Scientist: The target is cell division protein ZapA from Nitrososphaerota, possibly a single domain of it: MIKEKIKVNNRSYDISLNEQTQMYAMKLRRLYQQSYSDMDSFDEVSSEISSTISNLLKHAASPEVREDDMDGVIQQILKMYEKSVKK

The starting nanobody, numbered sequentially: QVQLVESGGGSVQAGGSLRLSCVASGDLSRIYSMGWFRQAPGKEREGVAALTWGDGSTYYADSVKGRFTVSLDNAKNTVYLQMNSLKPEDTALYYCAAGRVGGKFALFTLLMFYWGQGTQVTVSA

A model of the two together, with the target as the first chain:
């Protein structure tokens, strides 16, 4: 389990990464690759990306992430995940 | 492969205007959206303005709404960013990017596949 406090747009969030949130992060990366290679399923992939982002933030971040902060929080979560996987 | 080349950056006083250009080349059949992102020193890269290639829908960060306009010239495969009423807080390295997701997600950095090298915009008080 990895725990960190991060700051996005002058707001602080507590981030907790466990096996469940790692699963959502891995799924998000797979969906990202799929959206590049399969133009015909774009609408379905886009909807699943939105759902996966919502689940990742709901389980990994506290307090609830404001809409304006979502991209920044996800960027930092994925950096934390990449460091943990490579070690 | 897609190549994106930005131009039009520079220095301007607060209240001034600049227009950025991004020329796209290569296999554009896999692109659904293009947009502009920026990164100020010590900050994360953030979405500024984007458009969806098919229907031309545009999306803007709240901090630039009413001041910035993104547009597309399909004949030249060029996306423009018209920046009016510039403020010192708009100072940043501006990047053109392309991805395959639309709507507000076209402003998410993690969903972009191709990036340009960036063009500097500096706004002095």
């Amino acid at each position: 389990m990895i725990k960190e406090k991060i700051k996005v747009n002058n707001r602080s969030y507590d981030i907790s990464l466990n096996e469940q949130t790692q699963m959502y992060a891995m799924k998000l990366r797979r969906l990202y690759q799929q959206s590049y290679s399969d133009m015909d399923s774009f609408d379905e992939v886009s909807s699943e990306i939105s759902s996966t982002i919502s689940n990742l933030l709901k389980h990994a971040a506290s307090p609830e992430v404001r809409e304006d902060d979502m991209d920044g929080v996800i960027q930092q979560i994925l950096k934390m995940y990449e460091k943990s996987v490579k070690k | 492969q897609v190549q994106l080349v930005e131009s039009g950056g520079g220095s301007v006083q607060a209240g001034g205007s600049l227009r950025l250009s991004c020329v796209a080349s290569g296999d554009l059949s896999r692109i659904y959206s293009m947009g502009w992102f920026r990164q100020a020193p010590g900050k994360e890269r953030e979405g500024v303005a984007a458009l969806t290639w098919g229907d031309g829908s545009t999306y803007y960060a709240d901090s630039v709404k009413g001041r910035f306009t993104v547009s597309l010239d399909n004949a030249k495969n060029t996306v423009y960013l018209q920046m009016n009423s510039l403020k010192p807080e708009d100072t940043a390295l501006y990047y053109c990017a392309a991805g395959r997701v639309g709507g507000k997600f076209a402003l998410f950095t993690l969903l972009m596949f191709y990036w340009g090298q960036g063009t500097q915009v500096t706004v002095s008080a």

Colleague: All structures and changes in binding here are predicted, not measured.

Scientist: What does W53→I + G102→S + F113→P do to the nanobody? In CDR3, F113 rests on target Y32 and Y36, its backbone hydrogen-bonding to the former, and G102 grazes target F42. W53, in CDR2, has no lasting contact.

Colleague: Predicted binding is essentially unchanged, so the start remains the baseline. P113 keeps only the packing on Y36. Binder L111 gains a backbone hydrogen bond to Y36 while R100 and Y114 lose their bonds there, perhaps an even trade.

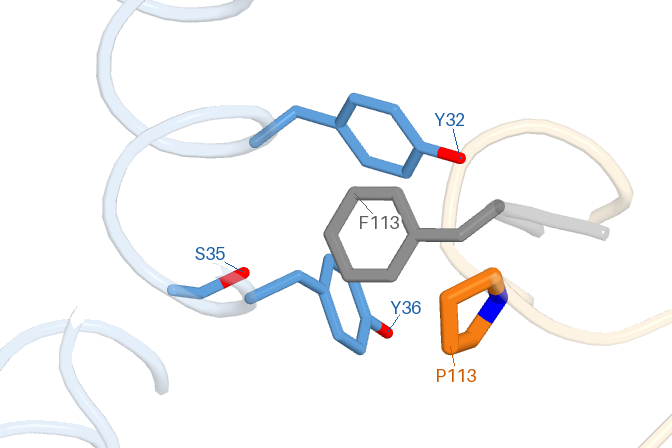
F113→P beside target Y32, S35 and Y36, with the old side chain gray, the new one orange and target residues blue. The close-ups each come from a single predicted structure, whose polar contacts are dashed; the discussion ignores those that don't recur across predictions.

Scientist: And F105→Y + F108→L + F113→A, all in CDR3? F105 lies against target S50 and I53, and F108 against I53, M70 and D71.

Colleague: Again predicted binding holds level, and the baseline stays. Y105 keeps its partners, L108 loses I53, and A113 packs and backbone-bonds to target Y36. Position 113 seems not to need a ring.

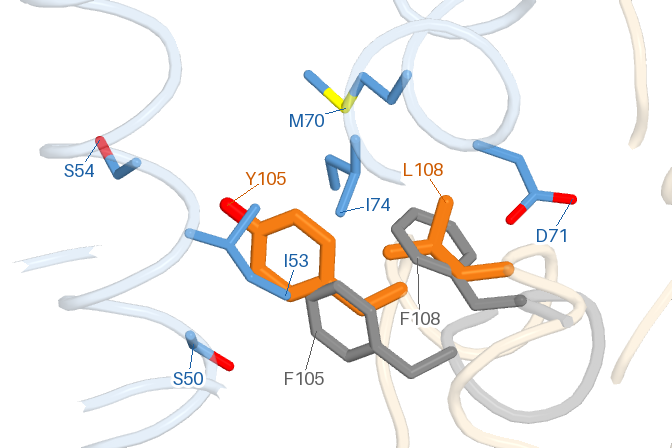
F108→L and F105→Y near target S50, I53, M70 and D71.

Scientist: What about K104→N + L110→H in CDR3? K104 forms a salt bridge with target E67, and L110 touches target I74.

Colleague: The pair is predicted to weaken binding and is dropped. No reliable pose emerges, but losing the charge or putting polar histidine against a hydrophobic patch could be responsible.

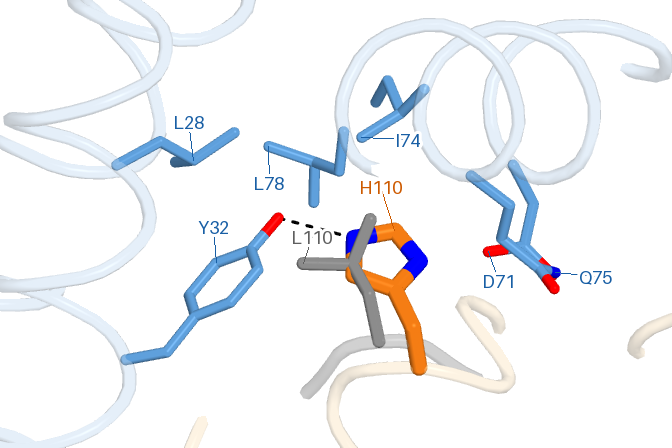
L110→H among target L28, Y32, I74 and L78.

Scientist: Next is G102→R + F108→Y + M112→Y. Beyond the contacts at 102 and 108, M112 in CDR3 bonds to target Y32 through its backbone.

Colleague: This is predicted to strengthen binding and becomes the baseline. R102 lies on target F42 and forms a salt bridge with D43, Y108 adds target I74, and Y112 retains the backbone bond. Arginine's long stem and charged tip suit an aromatic beside an acid, though the edits share the credit.

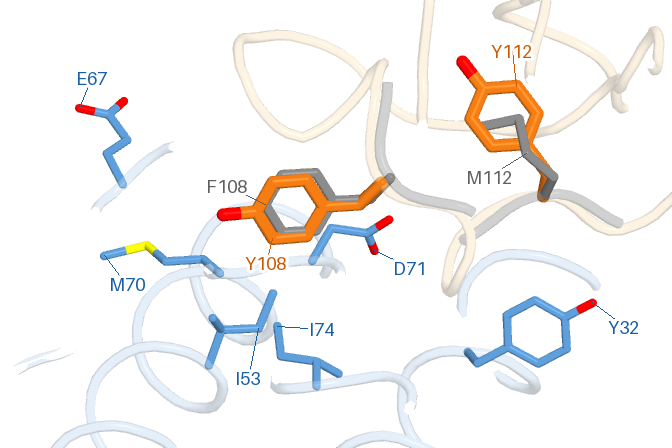
F108→Y and M112→Y with target Y32, I53, M70, D71 and I74.

Scientist: How does L107→N fare alone? This CDR3 leucine only brushes target D71.

Colleague: It is predicted to weaken binding, so leucine stays. N107 is just as peripheral. Binder K104 gains a hydrogen bond to target S50 while Y108 loses M70, hinting at a shift in the loop.

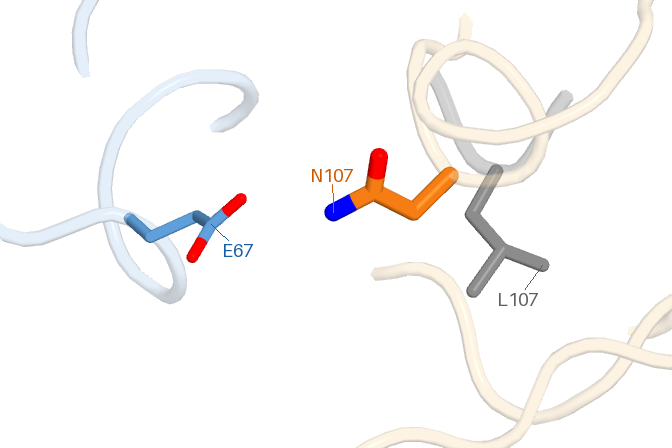
L107→N near target E67.

Scientist: Consider R102→Y + T109→Y. R102 holds target F42 and D43, while T109 in CDR3 hydrogen-bonds to target D71 and packs against it and Q75.

Colleague: Binding is predicted to weaken sharply, and neither edit is kept. The pose is uncertain, but tyrosine cannot make the salt bridge and may be too bulky for threonine's place.

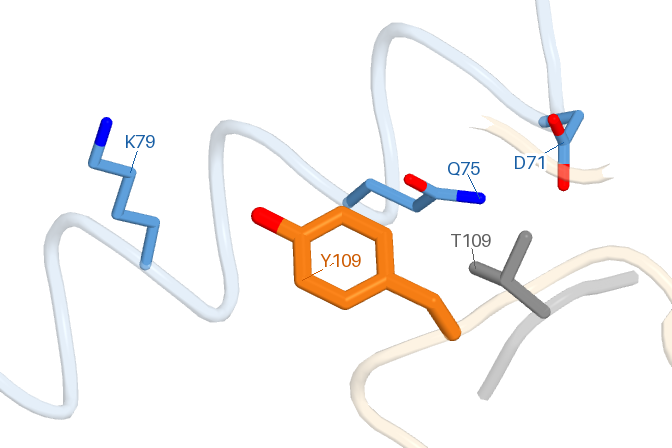
T109→Y beside target D71, Q75 and K79.

Scientist: And R100→H + R102→Y + L107→E? R100, in CDR3, bonds to the backbone of target S35 and M39 and rests on M39 and F42.

Colleague: The model predicts much weaker binding, with no dependable pose, so the baseline stands. Removing both arginines while adding an acid near target D71 plausibly clashes with this acidic surface.

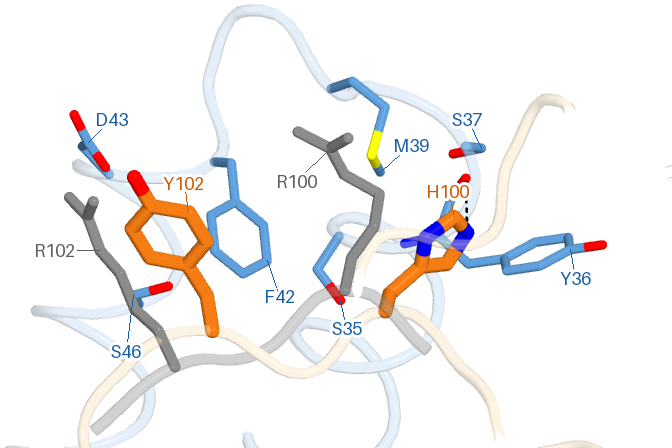
R100→H and R102→Y around target S35, M39, F42 and D43.

Scientist: What of Y108→F + T109→P? Y108 covers target I53, M70, D71 and I74, next to T109's bonds with D71.

Colleague: These are predicted to weaken binding and are discarded. No pose is trustworthy. Phenylalanine fitted at 108 originally, so I suspect proline, which lacks both threonine's hydroxyl and its backbone NH.

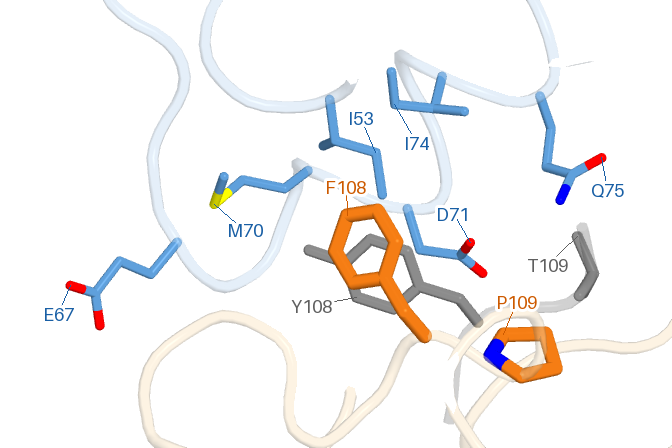
Y108→F and T109→P near target I53, M70, D71 and Q75.

Scientist: Then Y108→L + Y112→M, changing that same ring and the residue backbone-bonded to target Y32?

Colleague: Weaker binding is predicted, again without a clear pose, and both tyrosines stay. Leucine may cover the hydrophobic patch less fully, but it was tolerated earlier alongside M112, so the cause is unsettled.

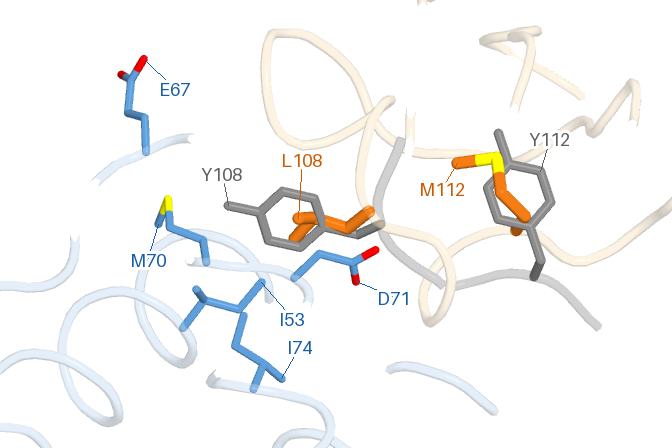
Y108→L and Y112→M with target I53, M70, D71 and I74.

Scientist: How about F105→L + F113→W? The rings currently lie on target S50 and I53, and on target Y32, S35 and Y36, respectively.

Colleague: Together they are predicted to strengthen binding, giving a new baseline. W113 keeps the same partners, L105 lightly touches target I49, S50 and I53, and binder K104 regains its salt bridge to E67. That bridge may help, but the contacts explain little.

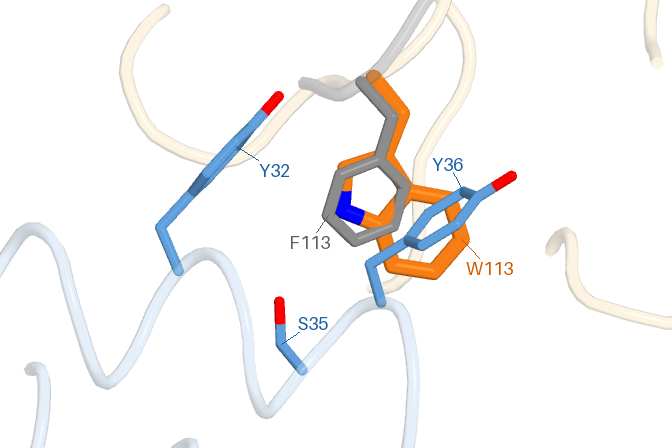
F113→W against target Y32, S35 and Y36.

Scientist: Suppose R102→N + L107→N, at the residue pairing with target D43 and the one skimming D71.

Colleague: That is predicted to weaken binding and is not carried forward. N102 still touches target F42, but the salt bridge to D43 disappears, as does K104's to E67. Those losses probably outweigh L105's closer packing.

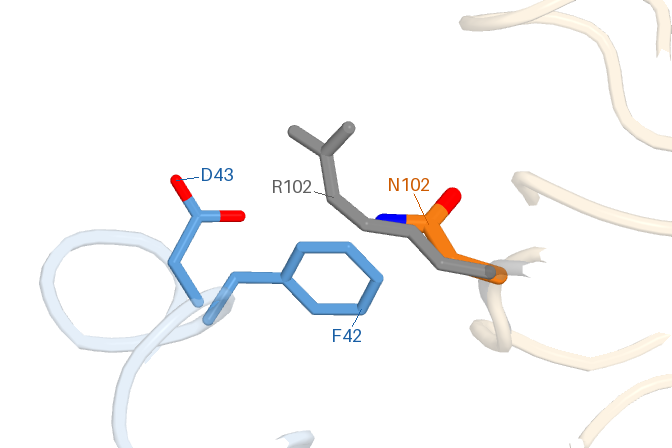
R102→N beside target F42 and D43.

Scientist: Now take Y32→L + L110→V + W113→A. The binder's Y32, in CDR1, touches target F42. L110 loosely meets target L28, Y32, I53, D71 and L78, and W113 covers target Y32, S35 and Y36.

Colleague: This variant is predicted to strengthen binding and takes over as baseline. L32 keeps F42, V110 settles against target I74, Q75 and L78, and A113 packs and backbone-bonds to Y36. Binder R100 gains bonds to S35 and Y36. Smaller side chains may let the loop seat closer, though no edit is isolated.

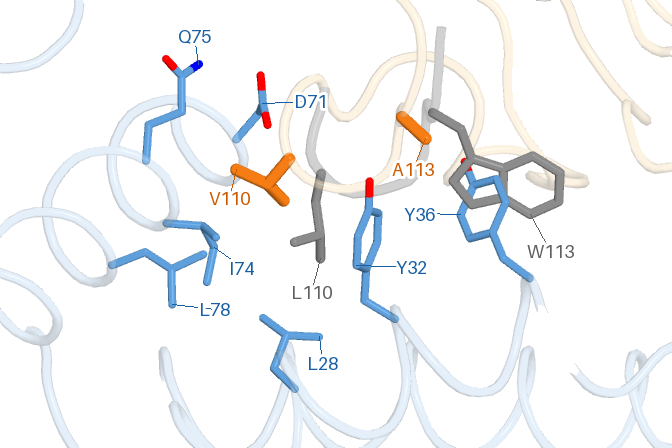
L110→V and W113→A among target Y32, Y36, I74, Q75 and L78.

Scientist: What does L107→N do on this baseline, where leucine still just grazes target D71?

Colleague: Here it is predicted to strengthen binding, and it is kept. N107 itself hardly touches the target, but L105 gains target S46 and T109 shifts its packing from D71 to Q75. Given the earlier opposite result, the effect seems indirect and dependent on the surrounding loop.

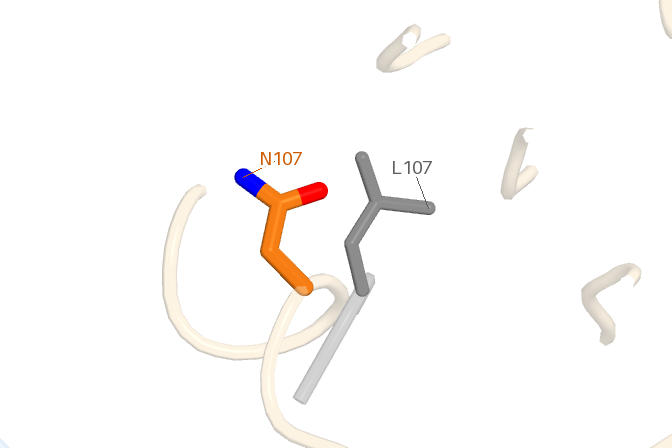
L107→N, with no target residue close enough to draw.

Scientist: And S33→A + W53→T, in CDR1 and CDR2? Neither old residue stays in touch with the target.

Colleague: Predicted binding strengthens, and both join the baseline. The new residues make no steady contact either, so the interface offers no explanation.

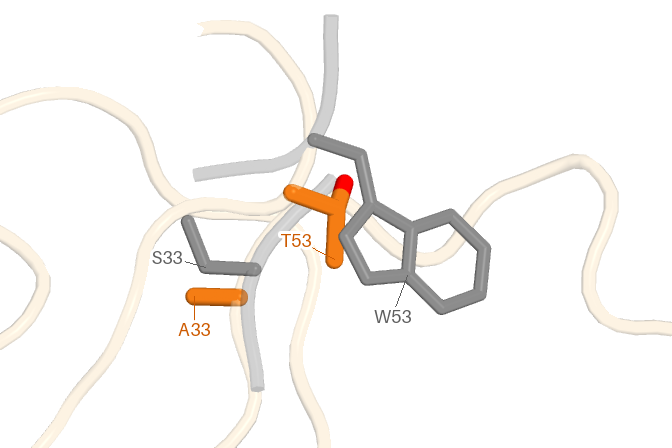
S33→A and W53→T, with no target residue near enough to show.

Scientist: What happens with R100→W + Y108→F + L111→Y? R100 bonds to target S35 and Y36 and packs on Y36 and F42. Y108 holds its patch around target I53, while L111, in CDR3, touches target I49 and backbone-bonds to Y36.

Colleague: They are predicted to weaken binding greatly and are rejected. With no convincing pose, I can only infer that the larger rings crowd the interface or that arginine's hydrogen bonding is missed.

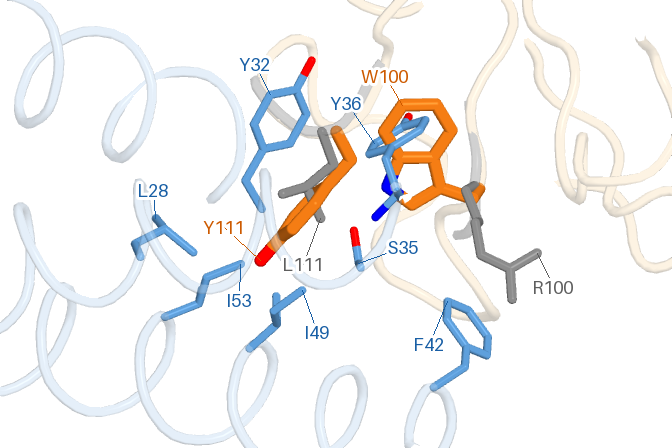
R100→W and L111→Y, laid onto the baseline's pose, near target S35, Y36, F42 and I49.

Scientist: What about L111→D alone, at that contact with target I49?

Colleague: Binding is predicted to weaken severely, so leucine remains. D111 keeps the backbone bond and hydrogen-bonds to target Y32, but loses I49. Binder R102 and L105 also lose packing. Burying a charge among hydrophobic residues likely costs more than the new bond returns.

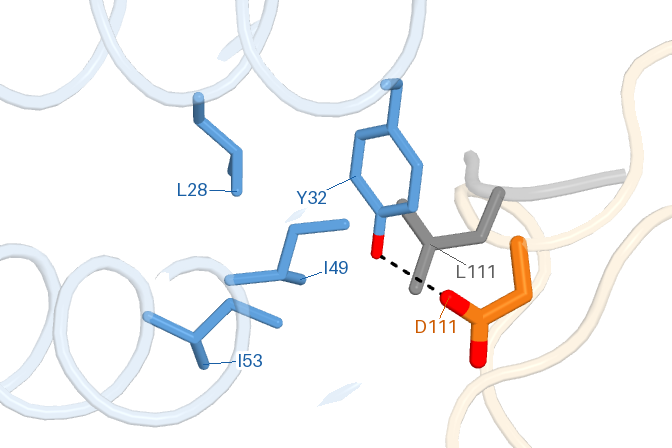
L111→D among target L28, Y32, I49 and I53.

Scientist: And L32→I + G99→T + L111→W? L32 touches target F42, G99 in CDR3 skims target Y36, and L111 sits on I49.

Colleague: A large weakening of binding is predicted, leaving the baseline in place. No pose is reliable. Tryptophan may overfill leucine's site, or threonine may strain the loop where glycine was.

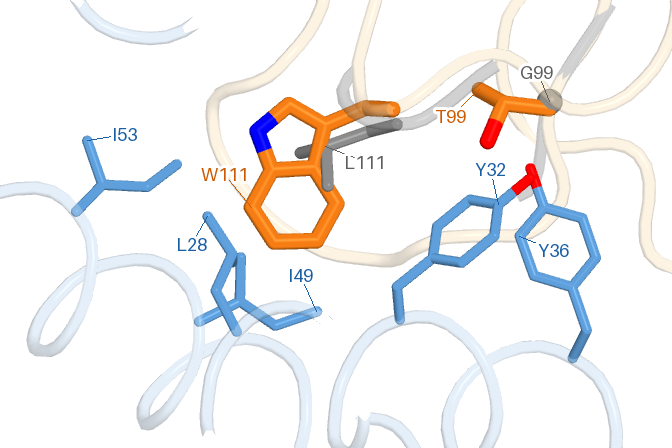
L111→W and G99→T, laid onto the baseline's pose, near target Y32, Y36 and I49.

Scientist: How does R100→H + R102→G turn out? Both arginines lean on target F42, with R100 bonded to S35 and Y36, and R102 to D43.

Colleague: It is predicted to weaken binding drastically and is set aside. H100 still packs on Y36 and F42 but loses the hydrogen bonds, and G102 loses contact altogether. Packing alone apparently cannot replace the polar interactions.

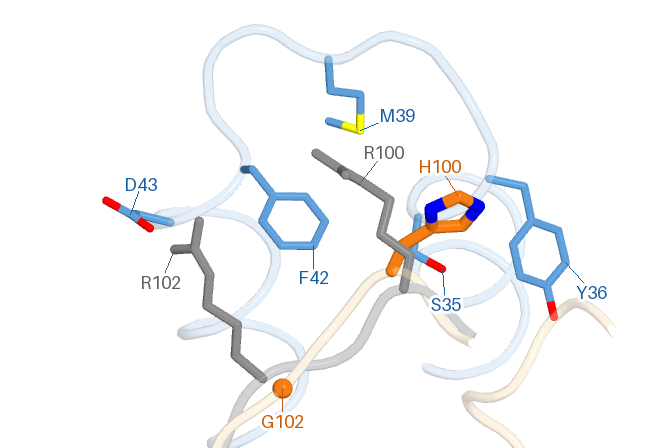
R100→H and R102→G around target S35, Y36, F42 and D43.

Scientist: Which design is best overall?

Colleague: The baseline reached with S33→A + W53→T, predicted to bind far more strongly than the start, with a confident interface: QVQLVESGGGSVQAGGSLRLSCVASGDLSRILAMGWFRQAPGKEREGVAALTTGDGSTYYADSVKGRFTVSLDNAKNTVYLQMNSLKPEDTALYYCAAGRVRGKLANYTVLYAYWGQGTQVTVSA

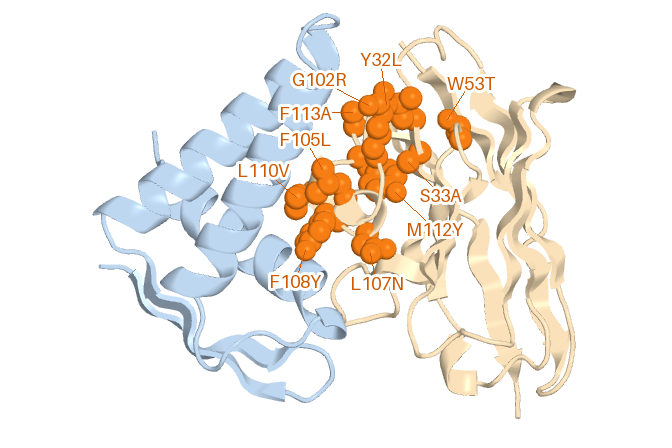
The final complex, with the target pale blue, the binder pale orange and side chains that differ from the start as orange spheres.

Scientist: So what does this target want from a binder?

Colleague: The predictions favor an interface carried by CDR3. They favor arginine at 100 for the target's backbone around S35, and arginine at 102 for target F42 and D43. On the target's helices, they favor compact hydrophobic residues: L105 and L111 at I49, and V110 at I74 and L78. Y108 covers target I53 and M70, T109 hydrogen-bonds to D71 and Q75, and a small A113 suffices at Y36.

They disfavor a charge at 111. From combined edits, they also suggest avoiding large rings at 109 and 111, proline at 109, histidine at 110 and loss of the arginines. Peripheral positions such as 107 need judging afresh whenever the loop around them changes.